Mutations in a minibinder against a Planctomycetota carboxypeptidase regulatory-like domain-containing protein

Target sequence: MSFKTYPTKVTITQKGQPLADASVTLHPLDPNGRGAQGKTDASGVAVMKSFGEGGAMAEGAMPGKYKVLVSKVLVPAGATATEGSDYDAAQSASADPYASAPKPLLPPKYNSWQQTPFECEVKESGPNEFTFDIPE

Starting binder: NNEEYVEERMRLINHLEYLLNLLEQNGDEKLAKRLIKVAAKALERIEKKRGDDDIEARTFREQILFYVYTAMEALKKRRKKKRKKQ

Computed backbone of the complex, before any changes:
């Protein structure tokens, strides 16, 4: 009974506009804590989920303090995967197996727990609703 | 060193995010299976090398699990639409 979570929502805006399809990570400051993950919808809202031992999913996040990470990658409209690729080779023309990875759309600092300016604290009492703006 | 691990982690996460976004745009079951396969191999390598006492490795594993979970949910939604016959 050591893995208890509480409903948690994170809203991300960029220059004041909702940032859709962005990945949000709550990186715990407690060394015994668990993180939480979410993806923003069209309104910029991510409903957070946590994963415990063995990969079991729980809605929400554990109580505690977090650094908040945000990332988003470019996906061309209408892009599709081609068939028969072992490691997405049809999307890559490079010898580097990771060279086909798309470029991030946000400065790297927002996806670094050491450099992100965003922090939050999830509490049992709630509500756990946080909003962060990327000014660039 | 640690820089090579961080760079590899970042490229893998960006790749999984790309695949997930493609899946959500196009909704292809084949793409979901590819994403899950890539993530499963990455999880195997991490568990063999790192153990579970490093908060950064644990958070990275949780990020990968999130992409797998989200892809599986997308597959379930597509299967429900197919089974809803008239």

All structures and effects on binding described here are computed predictions, not laboratory measurements.

1. The first mutant combines N21L, N26S and E62L. Binder N21 hydrogen-bonds to target K39, N26 has no stable contact, and E62 pairs with target R34 and hydrogen-bonds to the G35 backbone. The combination is predicted to be very harmful, and the starting design remains the baseline. Both leucines find packing partners but cannot replace those polar bonds, a plausible cause of the decline.

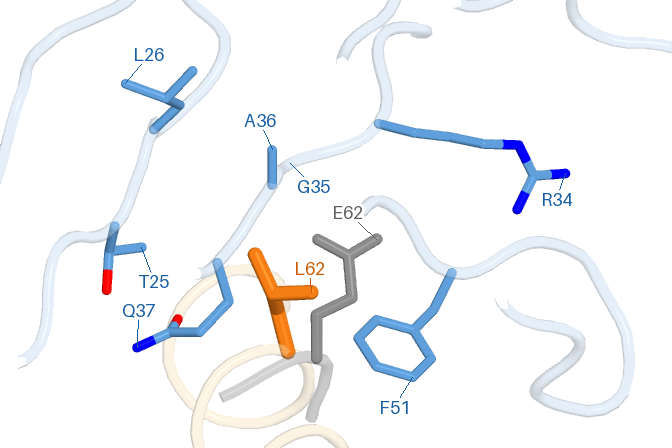
E62L near target R34, G35 and F51, with the old side chain gray, the new one orange and target residues blue. Each close-up shows one of several predicted models, with close polar atoms joined by dashes; the text goes by what most predictions agree on, which may be fewer bonds.

2. V6D changes a loop residue with no lasting contact, and E17L replaces a first-helix glutamate that hydrogen-bonds to target S71 and touches V73. The mutant ranks higher and becomes the baseline. L17 lies against target S23, K39, K72 and V73, binder N14 takes over the bond to S71, and D6 only grazes target S112. Leucine probably suits a patch formed by valine and lysine carbon chains, although the mutations are not tested separately.

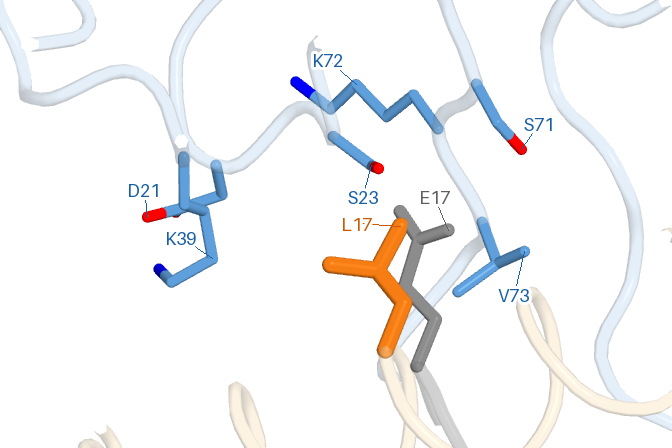
E17L among target S23, K39, S71, K72 and V73.

3. E8M and L12E alter first-helix residues that touch target Y87, E8 only faintly. The pair is predicted to be neutral and is not kept. M8 makes no lasting contact, while E12 hydrogen-bonds to target Y98, perhaps trading one modest interaction for another.

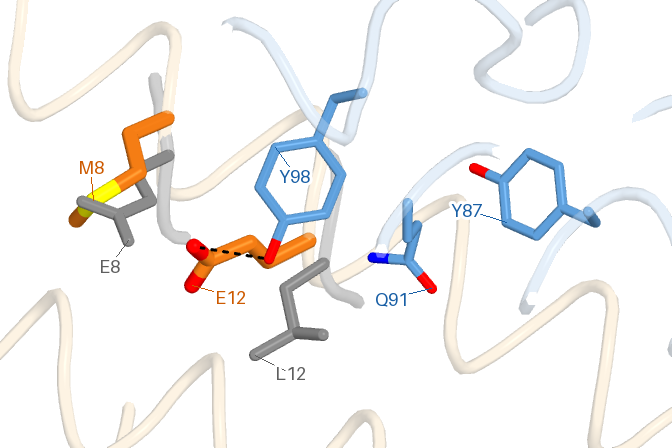
L12E and E8M near target Y87, Q91 and Y98.

4. Y18I and F66Q remove two aromatic rings. Binder Y18 rests on target V75 and P102, and F66, in the third helix, covers target Q37, G38, K39, K49 and F51. This mutant is computed to be strongly unfavorable and is discarded. I18 loses V75, and Q66 loses G38, K39 and K49. Smaller side chains probably cover these surfaces less well, though either mutation could dominate.

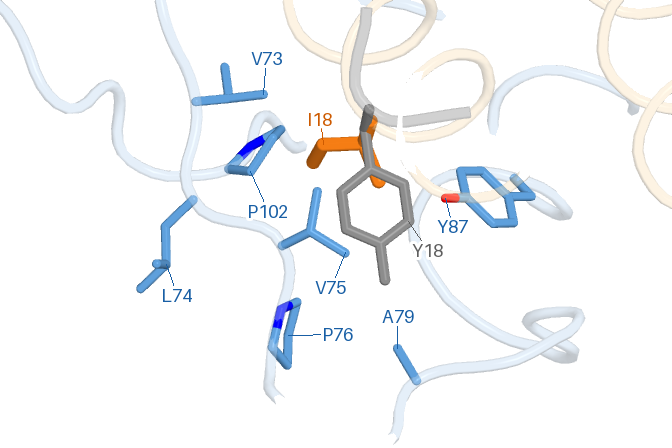
Y18I beside target V73, V75 and P102.

5. L22Y changes a first-helix leucine lying on target V75 and A79 to A81, while F66I replaces the ring over the Q37 to K39 strand. The mutant ranks far lower and is dropped. Y22 keeps most of its neighbors and bonds to the target A79 backbone, but I66, like Q66, loses target G38, K39 and K49. This suggests that hydrophobicity alone is insufficient and that a flat ring fits best over the glycine.

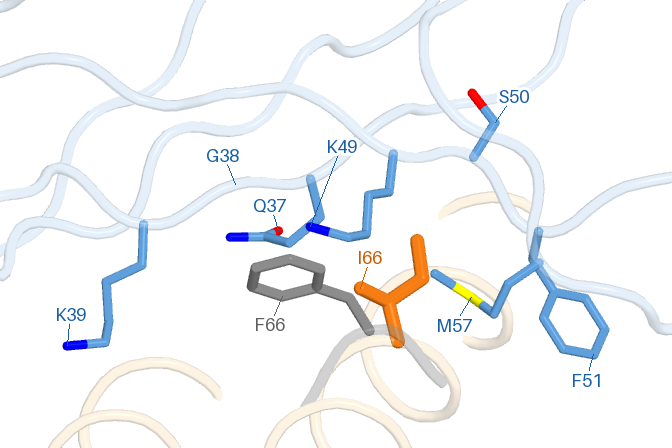
F66I with target Q37, G38, K39, K49 and F51.

6. E7D alters a residue without stable contacts. R58Q replaces a third-helix arginine that bonds to the backbone of target P31 and G33, close to the like-charged R34. The pair is predicted to be harmless but brings no gain, so the baseline stands. Q58 keeps only the G33 bond, and relief of repulsion may offset the loss.

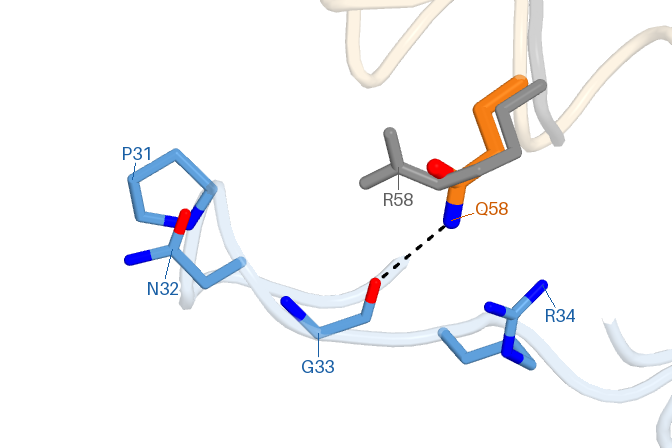
R58Q beside target P31, G33 and R34.

7. L22F, E62H and F66V change the binder's contacts with the target's A79 to A81 loop, R34 and the Q37 to K39 strand, respectively. The set is predicted to be severely deleterious and is rejected. No reliable bound arrangement emerges, so new contacts cannot be assigned. Losing both the salt bridge and the ring would be consistent with mutants 1, 4 and 5.

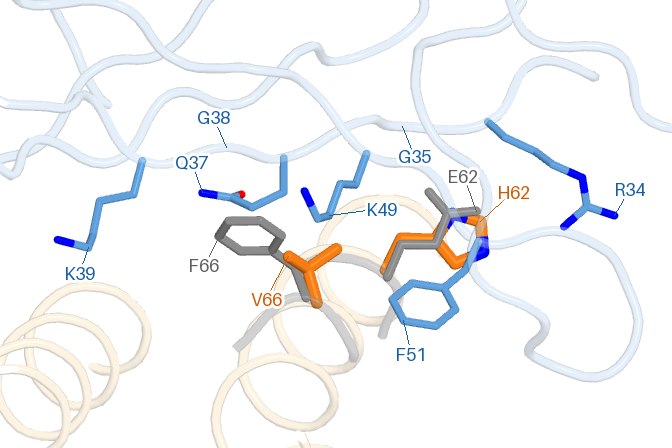
F66V and E62H with target R34, G35, Q37, G38, K39 and F51.

8. This mutant carries N21L, I55L and R58K. Binder N21 now bonds to target K39 and the D21 backbone, I55 touches target P28 and P31, and R58 bonds to the P31 and G33 backbone. It ranks level with the baseline and is not adopted. L21 lies against target D21, K39 and V75, L55 keeps P31, and K58 keeps G33. Since N21L is tolerated here, E62L becomes the likelier cause of the decline in mutant 1.

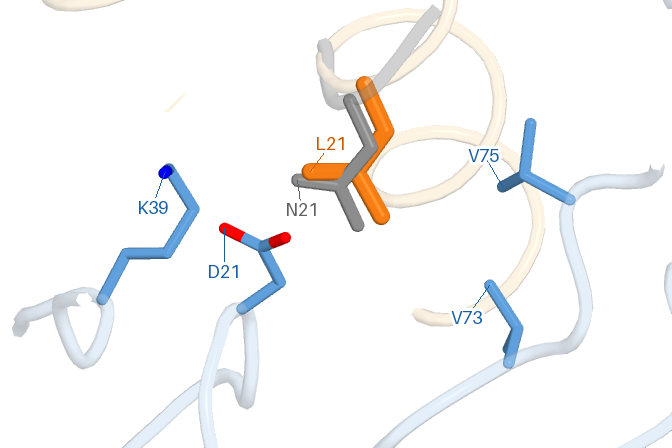
N21L near target D21, K39 and V75.

9. Y18V replaces the ring on target V75 and P102, and E24N removes a first-helix charge that pairs with target K39 but lies near D21. The mutant is inferior by the score and is set aside. V18, like I18, touches V73 and P102 without reaching V75, and N24 scarcely meets K39. Reduced coverage, the lost salt bridge or both may be responsible.

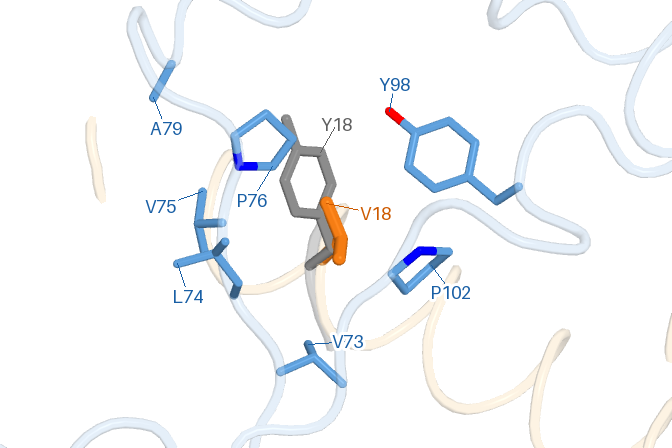
Y18V with target V73, V75 and P102.

10. I55L, at the contact with target P28 and P31, is paired with T70E, at a third-helix position with no lasting partner. The pair is predicted to be beneficial and forms the new baseline. L55 retains both prolines, and E70 makes a salt bridge with target K49. That charge pair is the likelier source of the gain, since I55L also appears in the neutral mutant 8.

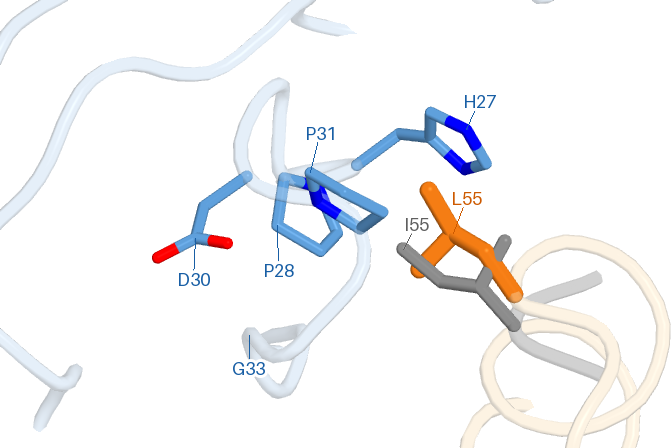
I55L beside target H27, P28 and P31.

11. E3Q changes a loop residue without stable contacts, and N21P replaces the asparagine bonded to target D21 and K39. The mutant is computed to be unfavorable and is not retained. Neither new residue holds a contact. Proline supplies neither asparagine's bonds nor leucine's packing here, and may also distort the first helix.

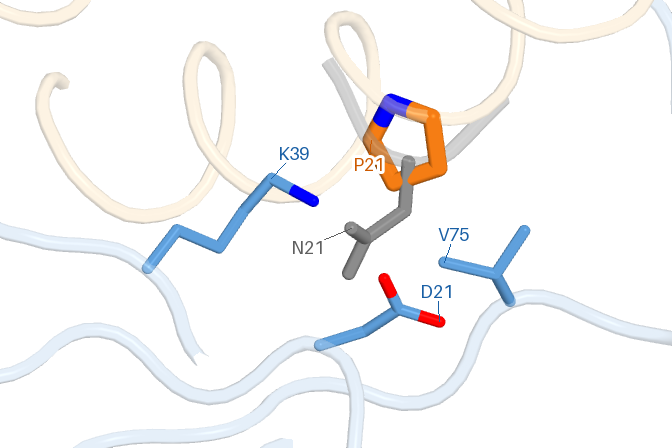
N21P near target D21, K39 and V75.

12. R9S, L31A and T59V alter one residue in each helix. Binder R9 bonds to the target N111 backbone and touches W113, L31 has no persistent partner, and T59 touches target H27. The mutant is superior by the score and replaces the baseline. S9 loses its contacts and A31 skims target A81, while V59 meets both H27 and P28. Nonpolar valine may suit those rings better, but new bonds from binder Q25 to target D21 and binder D28 to the target A81 backbone could also contribute.

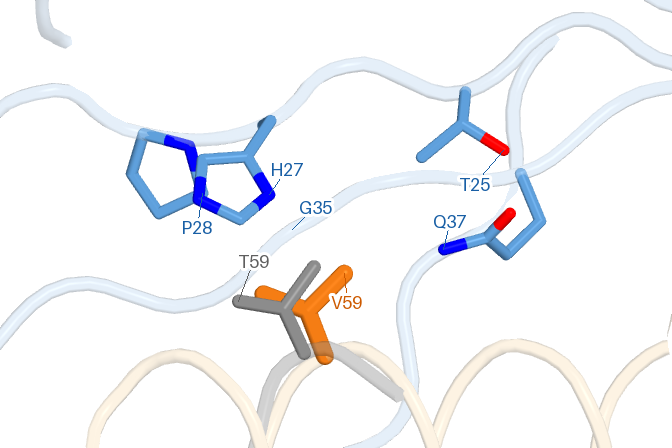
T59V with target T25, H27 and P28.

13. N14E, H15E and E56A come next. Binder N14 bonds to target S71 and touches V73 and P102, H15 brushes target Y87 and P102, and E56 bonds to target W113. The set is predicted to be helpful and is carried forward. E14, E15 and A56 rest on V73, P102 and W113, respectively, without those hydrogen bonds. These local changes do not explain the gain, which may come from new bonds between binder N2 and E4 and the target's S112 to Q114 loop.

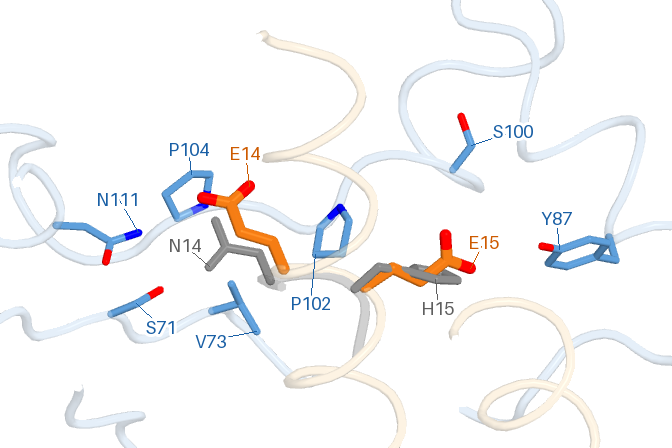
N14E and H15E near target S71, V73, Y87 and P102.

14. I13V and E73K change binder residues with no steady partner, and K30R changes a second-helix lysine that just reaches target A81. The mutant ranks lower, leaving the baseline in place. V13 still has no contact, R30 touches target T82, and K73 sits near target K49. Repulsion between these lysines is a plausible cause.

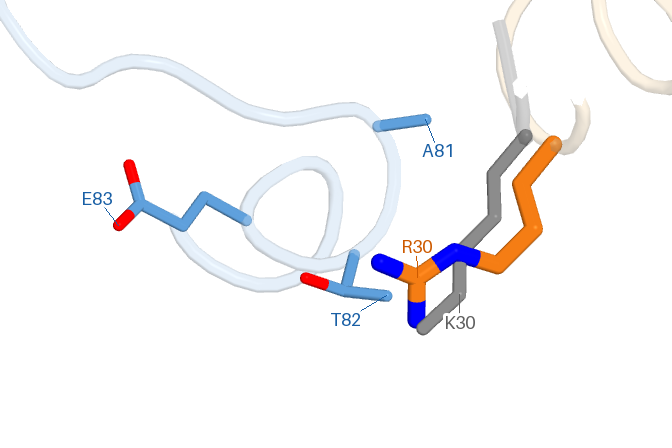
K30R beside target A81, T82 and E83.

15. K37R and K41R alter the second helix, where K37 lightly touches target G84 and K41 has no regular contact. The pair is predicted to be neutral and is not kept. Neither arginine engages the target consistently, as might be expected of conservative changes outside the main interface.

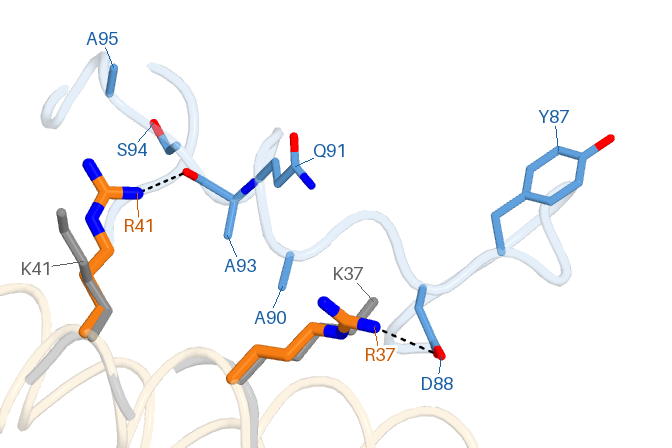
K37R and K41R with target Y87, D88 and Q91.

16. N21L and K30R are now combined, replacing the asparagine bonded to target D21 and K39 and the lysine near target A81. The rank is essentially unchanged, and the baseline stays. L21 again lies on D21, K39 and V75, apparently substituting packing for hydrogen bonds. R30 makes only glancing contacts, and its tolerance here points toward E73K or I13V as the problem in mutant 14.

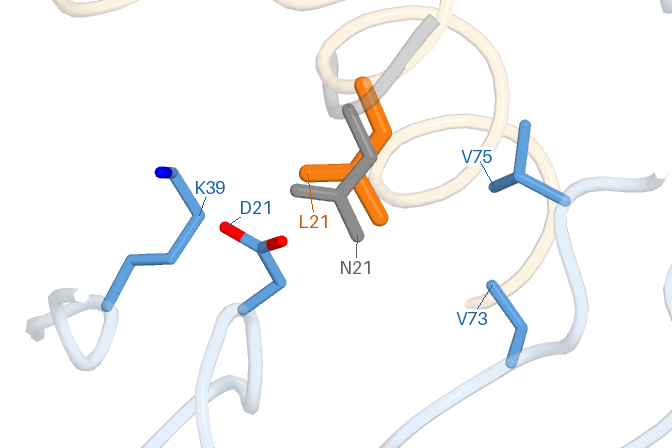
N21L among target D21, K39 and V75.

17. R11L replaces a first-helix arginine touching target A101, A40G changes a second-helix residue with no stable contact, and L65N replaces a third-helix leucine on target F51. The set is predicted to be neutral and is not adopted. L11 touches target Y98 instead, G40 has no partner, and N65 still meets F51, suggesting that these positions are fairly permissive.

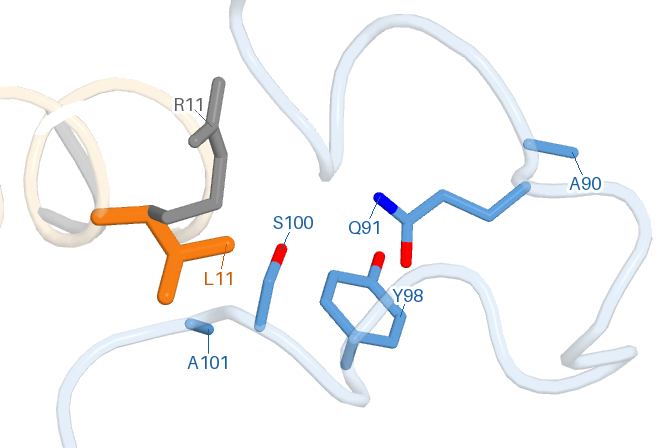
R11L near target Y98, S100 and A101.

The best design is mutant 13, which carries V6D, R9S, N14E, H15E, E17L, L31A, I55L, E56A, T59V and T70E. It ranks far above the start, and its interface is predicted with confidence.

Final binder: NNEEYDEESMRLIEELLYLLNLLEQNGDEKAAKRLIKVAAKALERIEKKRGDDDLAARVFREQILFYVYEAMEALKKRRKKKRKKQ

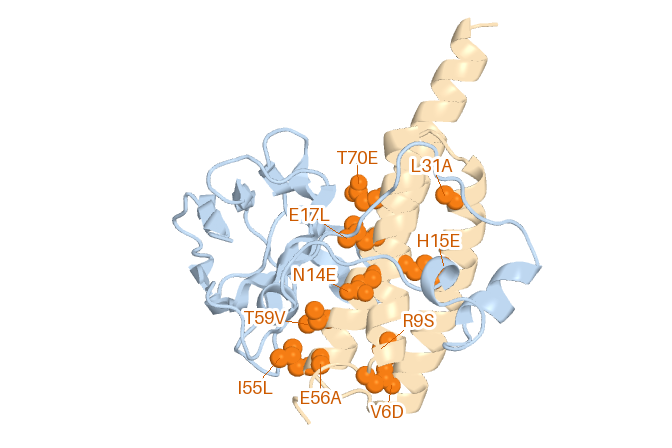
The final complex, with the target pale blue, the binder pale orange and side chains that differ from the start as orange spheres.

The predictions favor an interface carried by the binder's first and third helices, although each position is tested only alongside others. They favor aromatic rings at binder position 66, over target Q37 to K39 and F51, and at 18, over target V73 to V75 and P102. Aliphatic side chains suit position 17, beside target V73, position 22, on the A79 to A81 loop, and positions 55 and 59, around target P28. Glutamates at 24, 62 and 70 complement target K39, R34 and K49, respectively. Position 21 accepts asparagine or leucine, and 58 accepts arginine, lysine or glutamine. The predictions argue against smaller side chains at 18 or 66, loss of the acid at 62, proline at 21 and, more tentatively, added positive charge near target K49.